Tuning a nanobody against a ribonuclease P protein

The target is the protein component of ribonuclease P, the enzyme that trims precursor tRNAs, from a Parcubacteria group bacterium. The site spans helices and neighboring strands, mixing hydrophobic side chains with lysines and arginines.

Target sequence: MLAKKYRLAKEKDFKKIIASGRSFFSPSFRLRYLATNLDFSRLAVIVSAKISKKATVRNRLKRQMREIIRLNLKQIKPGYDILVYFKNQALGKDYHELEQEFISALKKLRLV

Starting nanobody: QVQLQESGGGLVQAGGSLTLSCAVSGLISDFIFIGWFRQAPGKEREFVAAILVIIGLKYYTDSVKGRFTISRDNAKNTVFLQMNSLKPEDTAVYYCAAKDGDEGNYSTNPNQYDYWGQGTQVTVSS

Modelled complex:
Amino acid sequence: MLAKKYRLAKEKDFKKIIASGRSFFSPSFRLRYLATNLDFSRLAVIVSAKISKKATVRNRLKRQMREIIRLNLKQIKPGYDILVYFKNQALGKDYHELEQEFISALKKLRLV
Amino acid sequence: QVQLQESGGGLVQAGGSLTLSCAVSGLISDFIFIGWFRQAPGKEREFVAAILVIIGLKYYTDSVKGRFTISRDNAKNTVFLQMNSLKPEDTAVYYCAAKDGDEGNYSTNPNQYDYWGQGTQVTVSS
Repeated sequence: MLAKKYRLAKEKDFKKIIASGRSFFSPSFRLRYLATNLDFSRLAVIVSAKISKKATVRNRLKRQMREIIRLNLKQIKPGYDILVYFKNQALGKDYHELEQEFISALKKLRLV
Repeated sequence: QVQLQESGGGLVQAGGSLTLSCAVSGLISDFIFIGWFRQAPGKEREFVAAILVIIGLKYYTDSVKGRFTISRDNAKNTVFLQMNSLKPEDTAVYYCAAKDGDEGNYSTNPNQYDYWGQGTQVTVSS
């Protein structure tokens, strides 16, 4: 479970990243990110109802990505708010595939 | 293609309430802003409120804060504008509009919205 410190949760913080953040597109998800003045990074995971109407499927994807984030958190560059949006292609991917794709995206963005 | 259709306009006394509806079809993604604009006679369209659909973030112009509430029915792809404590200066044609969030950030500029409904008249009598 991702510690509360590392969770992007407040409405004002979402509004900042939506107003001024940058996007990175990958087959299974989109990242939106924004530099902050914090000495750590915060992350949130979004799964749209358009991906699946079944809550069990959406919650499984959220748990998988949160675990990927938790296990790789130490290598994530501090000082960023990061929003992870799942795309339909994520449904066909296993944990390892999603993890490799996530880390590859972070490397391309110089966030690891 | 995204299509928007407004309904719920009408004549109401000052201090009254109306609920506007925007039926949205053709959405490819939930990463979209759905907004309300209004245009009084002889004036340009002005921003009223918007919602970023995927996470439910809500935005309001200052003159309507506390009186208007934007909301969404996820099951029916409908966005609502609940208008309370209406004033004669709220009289306008109200338009629903959509802006793809992938192409840019939040905006109050009507020129940044790609899709528009045909409008619904709201008239507030004193």

Residues are numbered sequentially along each chain, not by an antibody scheme. All structures and outcomes here come from computation, not from an assay. Each trial makes substitutions in the incumbent, the best binder so far.

The first trial is I54F/G104K. In the binder's CDR2, Ile54 rests against target Ile46, Ser48 and Tyr85, while Gly104 in CDR3 grazes target Arg32. Compared with the incumbent, this binder shows a large loss of predicted affinity. No reliable pose emerges; a bulkier ring or a lysine near an arginine could each be responsible.

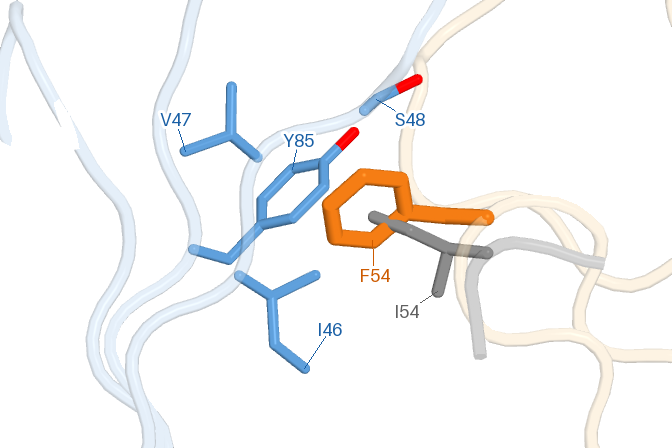
I54F by target Ile46, Ser48 and Tyr85, with the old side chain gray, the new one orange and target residues blue. Throughout, dashed lines are the polar contacts of just the one model drawn; only those that persist from model to model count as bonds in the text.

Next is D30N/I55G. The binder's CDR1 residue Asp30 hydrogen-bonds to target Ser48 and forms a salt bridge with Lys50; its Ile55 touches target Phe14, Ile18 and Ile46. The pair renders the binder far less sticky in the model. Its placement is uncertain, plausibly because both a charge and a hydrophobic anchor disappear.

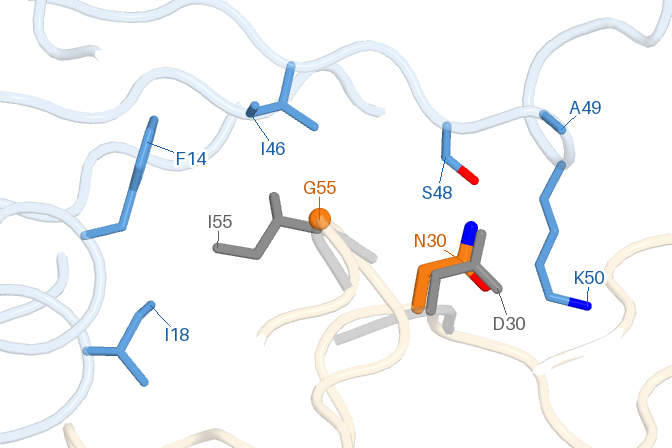
D30N/I55G overlaid on the earlier pose, near target Phe14, Ile18, Ile46, Ser48 and Lys50.

D30E changes only that aspartate, the partner of target Ser48 and Lys50. With it, the binder is expected to bind much less avidly. No dependable pose results. The charge is preserved, so side-chain length probably matters here.

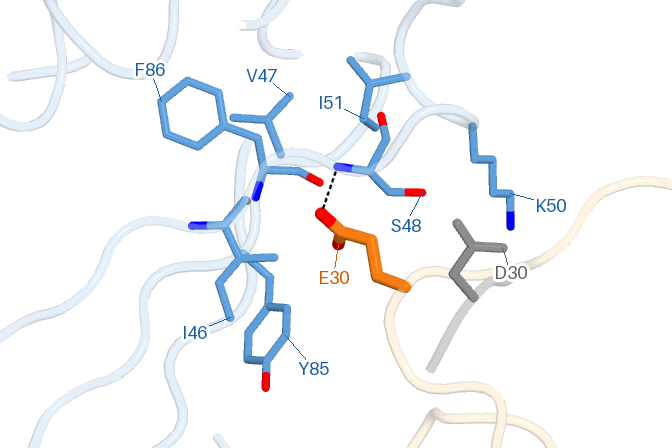
D30E near target Ser48, Lys50 and Tyr85.

L57Q/N105D alters binder Leu57, which lies against target Glu11, Phe14, Lys15 and Ile18, and binder Asn105, which hydrogen-bonds to target Arg32 and the Ala19 backbone. Predicted affinity falls sharply, and the pose is unresolved. Glutamine may suit the greasy patch poorly, and aspartate cannot donate a side-chain hydrogen bond.

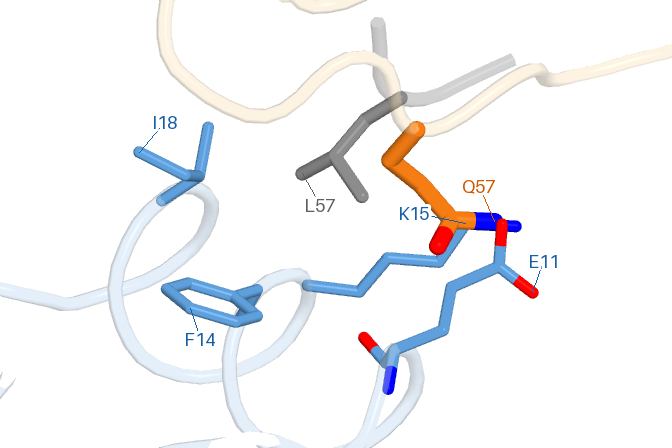
L57Q overlaid on the earlier pose, beside target Glu11, Phe14, Lys15 and Ile18.

I55L/Y59S changes the binder's isoleucine on target Phe14, Ile18 and Ile46, and its Tyr59, which leans on target Lys15. The modelled binder becomes far less sticky, with no trustworthy pose. Losing the ring along the lysine is one possible cause.

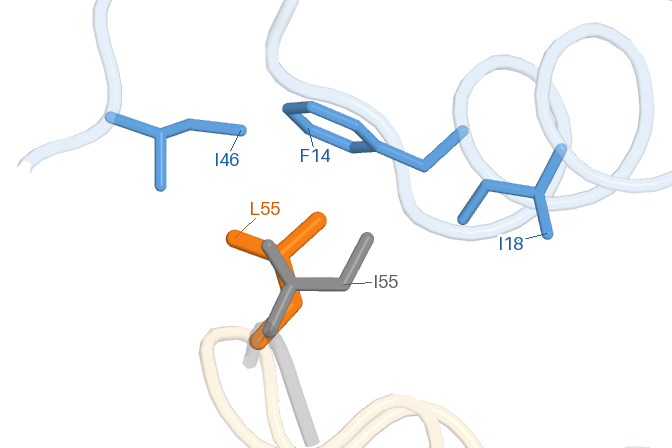
I55L beside target Phe14, Ile18 and Ile46.

F31D/I55L pairs the same leucine with a change to binder Phe31, which contacts target Ile18 and Tyr85. This binder is predicted to bind more avidly and becomes the incumbent. Asp31 forms a salt bridge with target Arg30, and Leu55 covers target Ile18 and Ile46. CDR3 gains hydrogen bonds to target Ile18, Gly21 and Arg32, although binder Asp30 loses its salt bridge. An acid plausibly suits this basic strand, but neither substitution is tested alone.

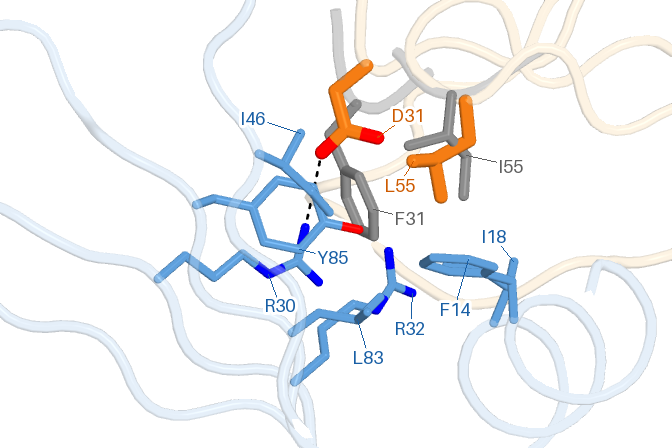
F31D/I55L among target Ile18, Arg30, Ile46 and Tyr85.

Y59L/N105R replaces the binder's tyrosine on target Lys15 and its asparagine, now hydrogen-bonded to target Ala19, Gly21 and Arg32. The result is a large loss of computed affinity, without a credible pose. Arginine could crowd this spot and repel Arg32, though the leucine may also contribute.

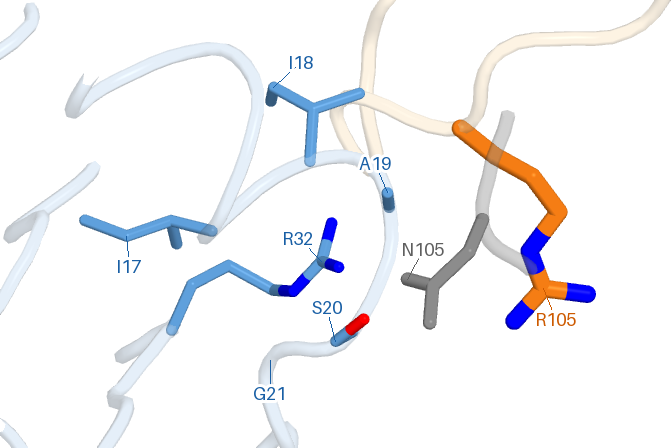
N105R near target Ala19, Gly21 and Arg32.

D31N/L55M alters the binder's salt bridge to target Arg30 and its leucine on target Ile18 and Ile46. The pair makes the binder less sticky in the prediction. Asn31 only brushes target Arg30 and Tyr85, while Met55 touches target Phe14, Ile18, Leu83 and Tyr85. CDR3 loses backbone hydrogen bonds to both arginines. The missing charge may outweigh methionine's wider reach.

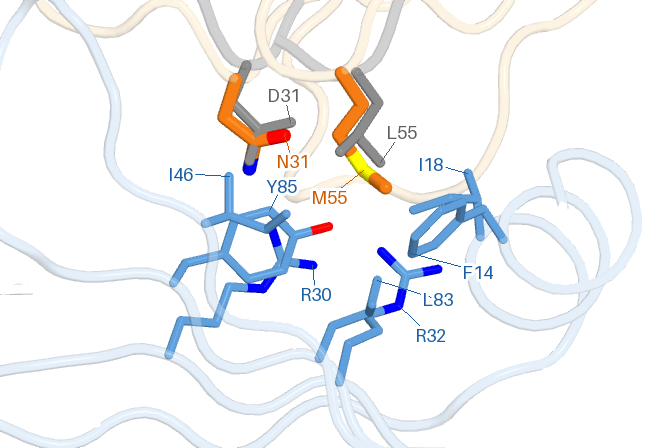
D31N/L55M among target Phe14, Ile18, Arg30, Leu83 and Tyr85.

L55V shortens that same leucine on target Ile18 and Ile46. The binder is expected to bind far less avidly, and the model cannot place it reliably. Valine is probably too short to fill the space that leucine or isoleucine occupies.

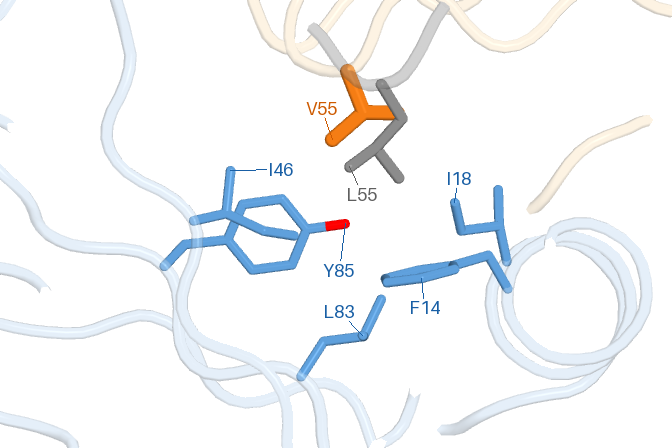
L55V beside target Phe14, Ile18 and Ile46.

L27D/G101D changes binder Leu27, which has no consistent target contact, and binder Gly101, whose backbone hydrogen-bonds to target Arg30 and Arg32. Predicted affinity drops steeply. Asp27 gains a salt bridge to target Lys50, but Asp101 makes no lasting contact, and binder Asn105 loses its hold on target Ile18 and Ala19. CDR3 may need glycine's flexibility here.

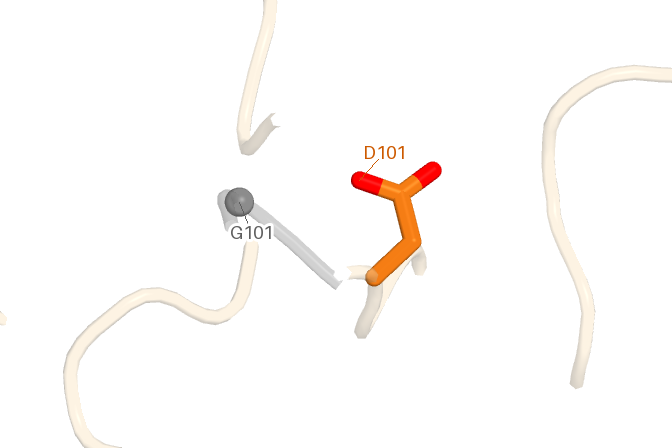
G101D with the old binder overlaid on the new pose and no target residue near enough to draw.

D102E lengthens binder Asp102, which only skims target Phe25 and Arg30. It renders the modelled binder stickier and joins the incumbent. Glu102 makes a backbone hydrogen bond to Arg30. The longer side chain may let the loop settle, though a backbone contact does not directly explain the gain.

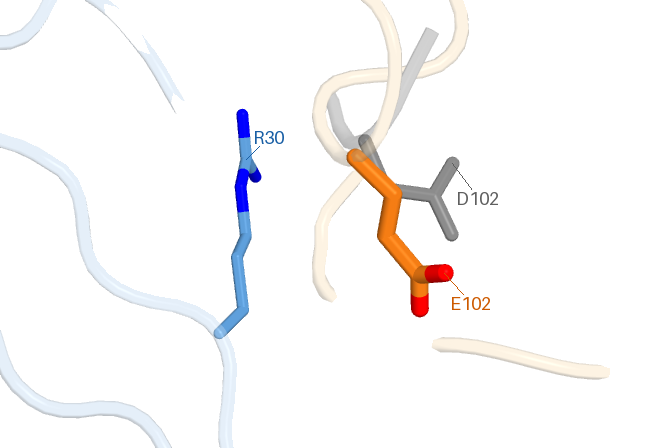
D102E beside target Arg30.

L55F/G101D changes the binder's leucine on target Ile18 and Ile46 and its glycine against target Arg30 and Arg32. This binder is predicted to bind much less avidly. Phe55 adds target Phe14, and Asp101 forms salt bridges with both arginines. However, binder Asp31 and Glu102 lose their bonds to Arg30, and binder Ile54 leaves target Tyr85. The new contacts seem to come at the expense of established ones.

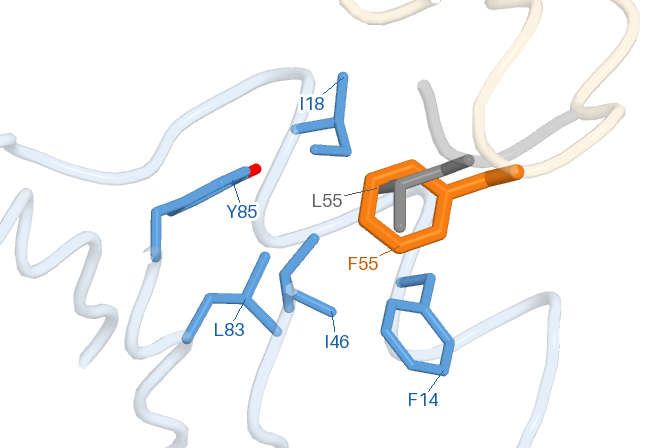
L55F among target Phe14, Ile18, Ile46 and Tyr85.

E103T/G104S alters binder Glu103, which grazes target Phe25, and binder Gly104, whose backbone hydrogen-bonds to target Arg32. The variant shows a gain in predicted affinity and becomes the incumbent. Thr103 and neighboring Glu102 now both rest on Phe25, and Ser104 keeps the backbone bond. Threonine's methyl group may suit the ring, though the credit belongs to the pair.

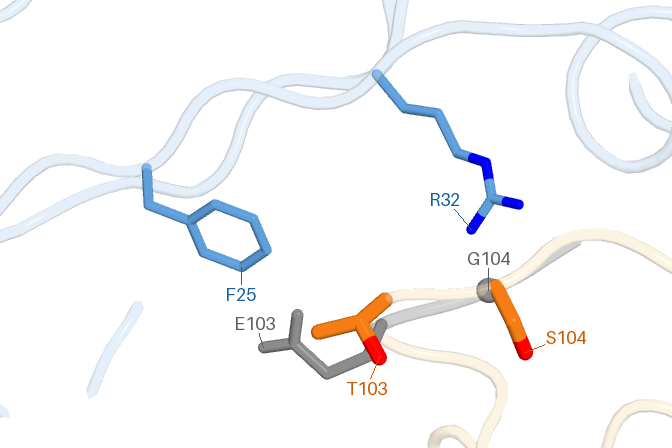
E103T/G104S beside target Phe25 and Arg32.

L55Y/G101Y replaces the binder's leucine on target Ile18 and Ile46 and its glycine bonded to target Arg32. The pair leaves the binder far less sticky in the model. No convincing pose appears, perhaps because one or both rings are too bulky.

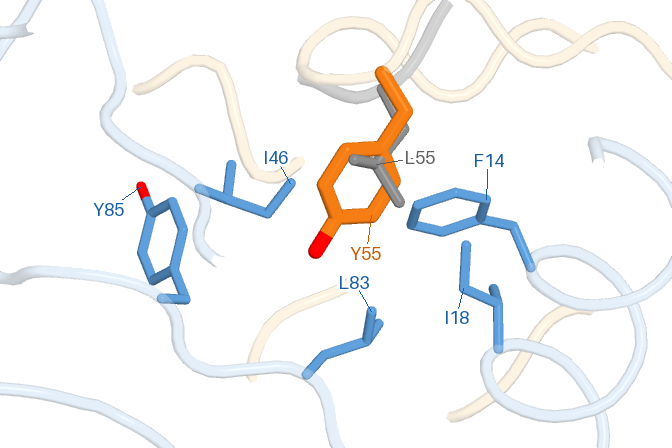
L55Y near target Phe14, Ile18 and Ile46.

I28R/E102Q changes binder Ile28, at the edge of target Lys50, and binder Glu102, which by now touches target Phe25 and forms a salt bridge with Arg30. The binder is expected to bind about as before, and the incumbent stays. Arg28 remains peripheral, and Gln102 keeps only the backbone hydrogen bond to Arg30. This suggests the charge at 102 is dispensable, unless the two substitutions offset each other.

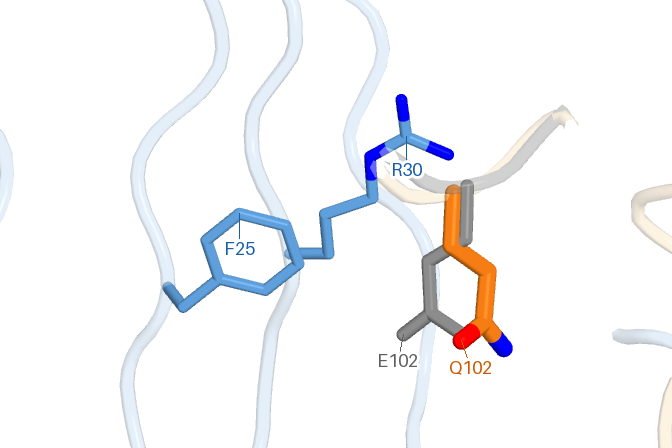
E102Q beside target Phe25 and Arg30.

L55K/N105S alters the binder's leucine on target Ile18 and Ile46 and its asparagine bonded to target Ala19, Gly21 and Arg32. Computed affinity suffers a large loss, and the pose is uncertain. Lysine would bring charge into a hydrophobic patch, while serine may be too short to span asparagine's partners.

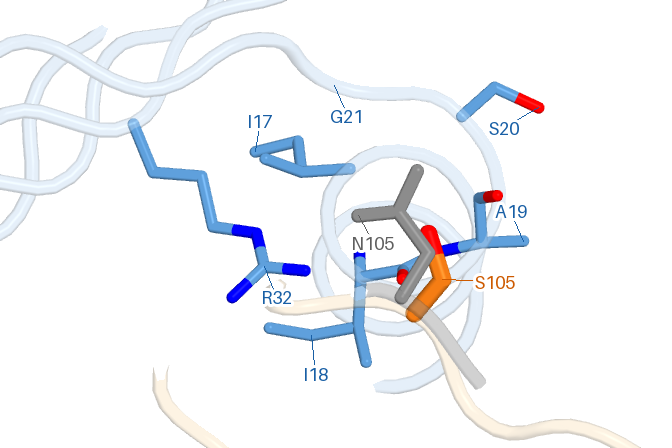
N105S overlaid on the earlier pose, near target Ala19, Gly21 and Arg32.

Y59L changes only the binder's tyrosine on target Lys15. It makes the binder much less sticky in the prediction. Leu59 still touches Lys15 and some contacts appear elsewhere, but binder Glu102 no longer lies against target Phe25 and Arg30. The contacts hardly explain so large a drop; the aromatic ring may help set the binder's orientation.

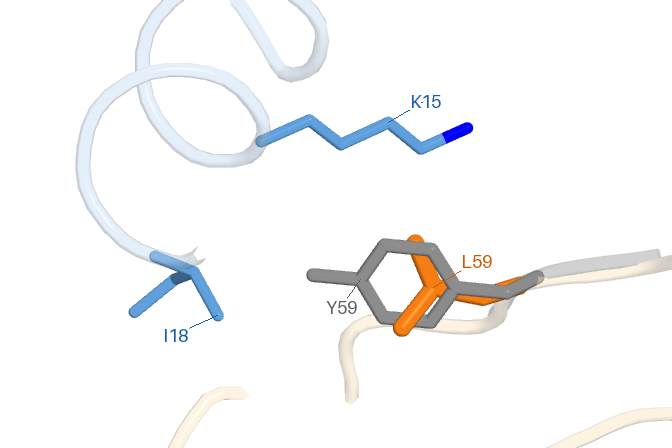
Y59L beside target Lys15 and Ile18.

K58T replaces binder Lys58, whose backbone hydrogen-bonds to target Lys15. The binder is predicted to bind much as before, so the incumbent stays. Thr58 keeps that bond, which probably depends little on the side chain.

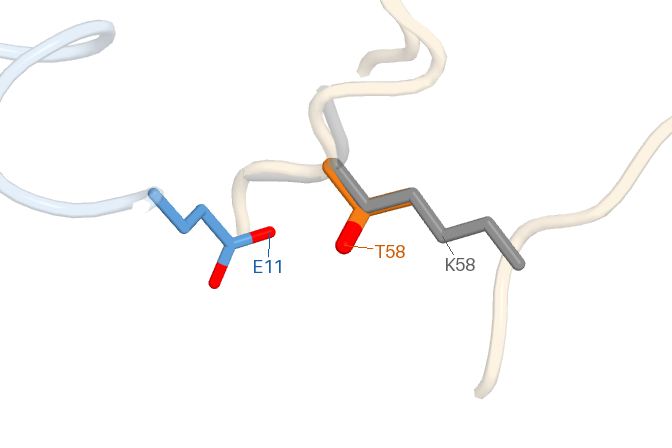
K58T near target Glu11.

The best design overall carries F31D/I55L/D102E/E103T/G104S. Its modelled interface is confident, and its predicted binding is far better than the starting nanobody's.

Final nanobody: QVQLQESGGGLVQAGGSLTLSCAVSGLISDDIFIGWFRQAPGKEREFVAAILVILGLKYYTDSVKGRFTISRDNAKNTVFLQMNSLKPEDTAVYYCAAKDGETSNYSTNPNQYDYWGQGTQVTVSS

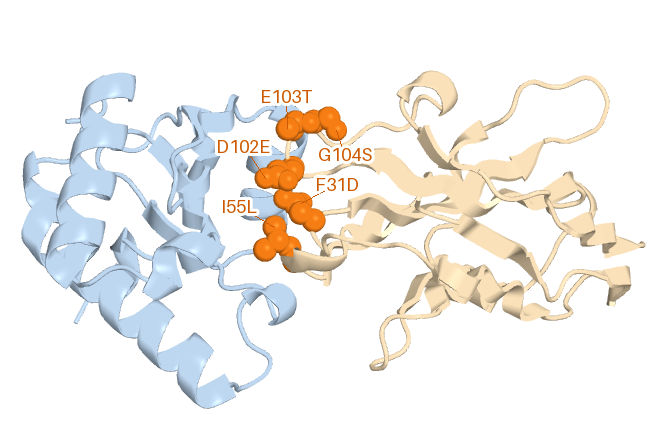
The final complex, with the target pale blue, the binder pale orange and side chains that differ from the start as orange spheres.

So what does this target want? The predictions favor medium-sized aliphatic side chains over its Phe14, Ile18 and Ile46, supplied by binder Ile54, Leu55 and Leu57, with Phe33 and Leu52 also covering Ile18. Valine at 55 fares badly, as do aromatic or charged residues there, though those are tested only in pairs. The predictions also favor binder Tyr59 against target Lys15, the short Asp30 at target Ser48, and Asp31 facing target Arg30.

In CDR3, they favor glycine at 101, glutamate or perhaps glutamine at 102, threonine and serine together at 103 and 104, and asparagine at 105, linking the target's Ala19 and Gly21 backbone to Arg32. Binder positions 28 and 58 appear tolerant. What to avoid, by these predictions, is lengthening Asp30, removing the ring at 59, or adding acids simply because the target is basic: both variants with Asp101 gain salt bridges yet displace other contacts and lose predicted affinity.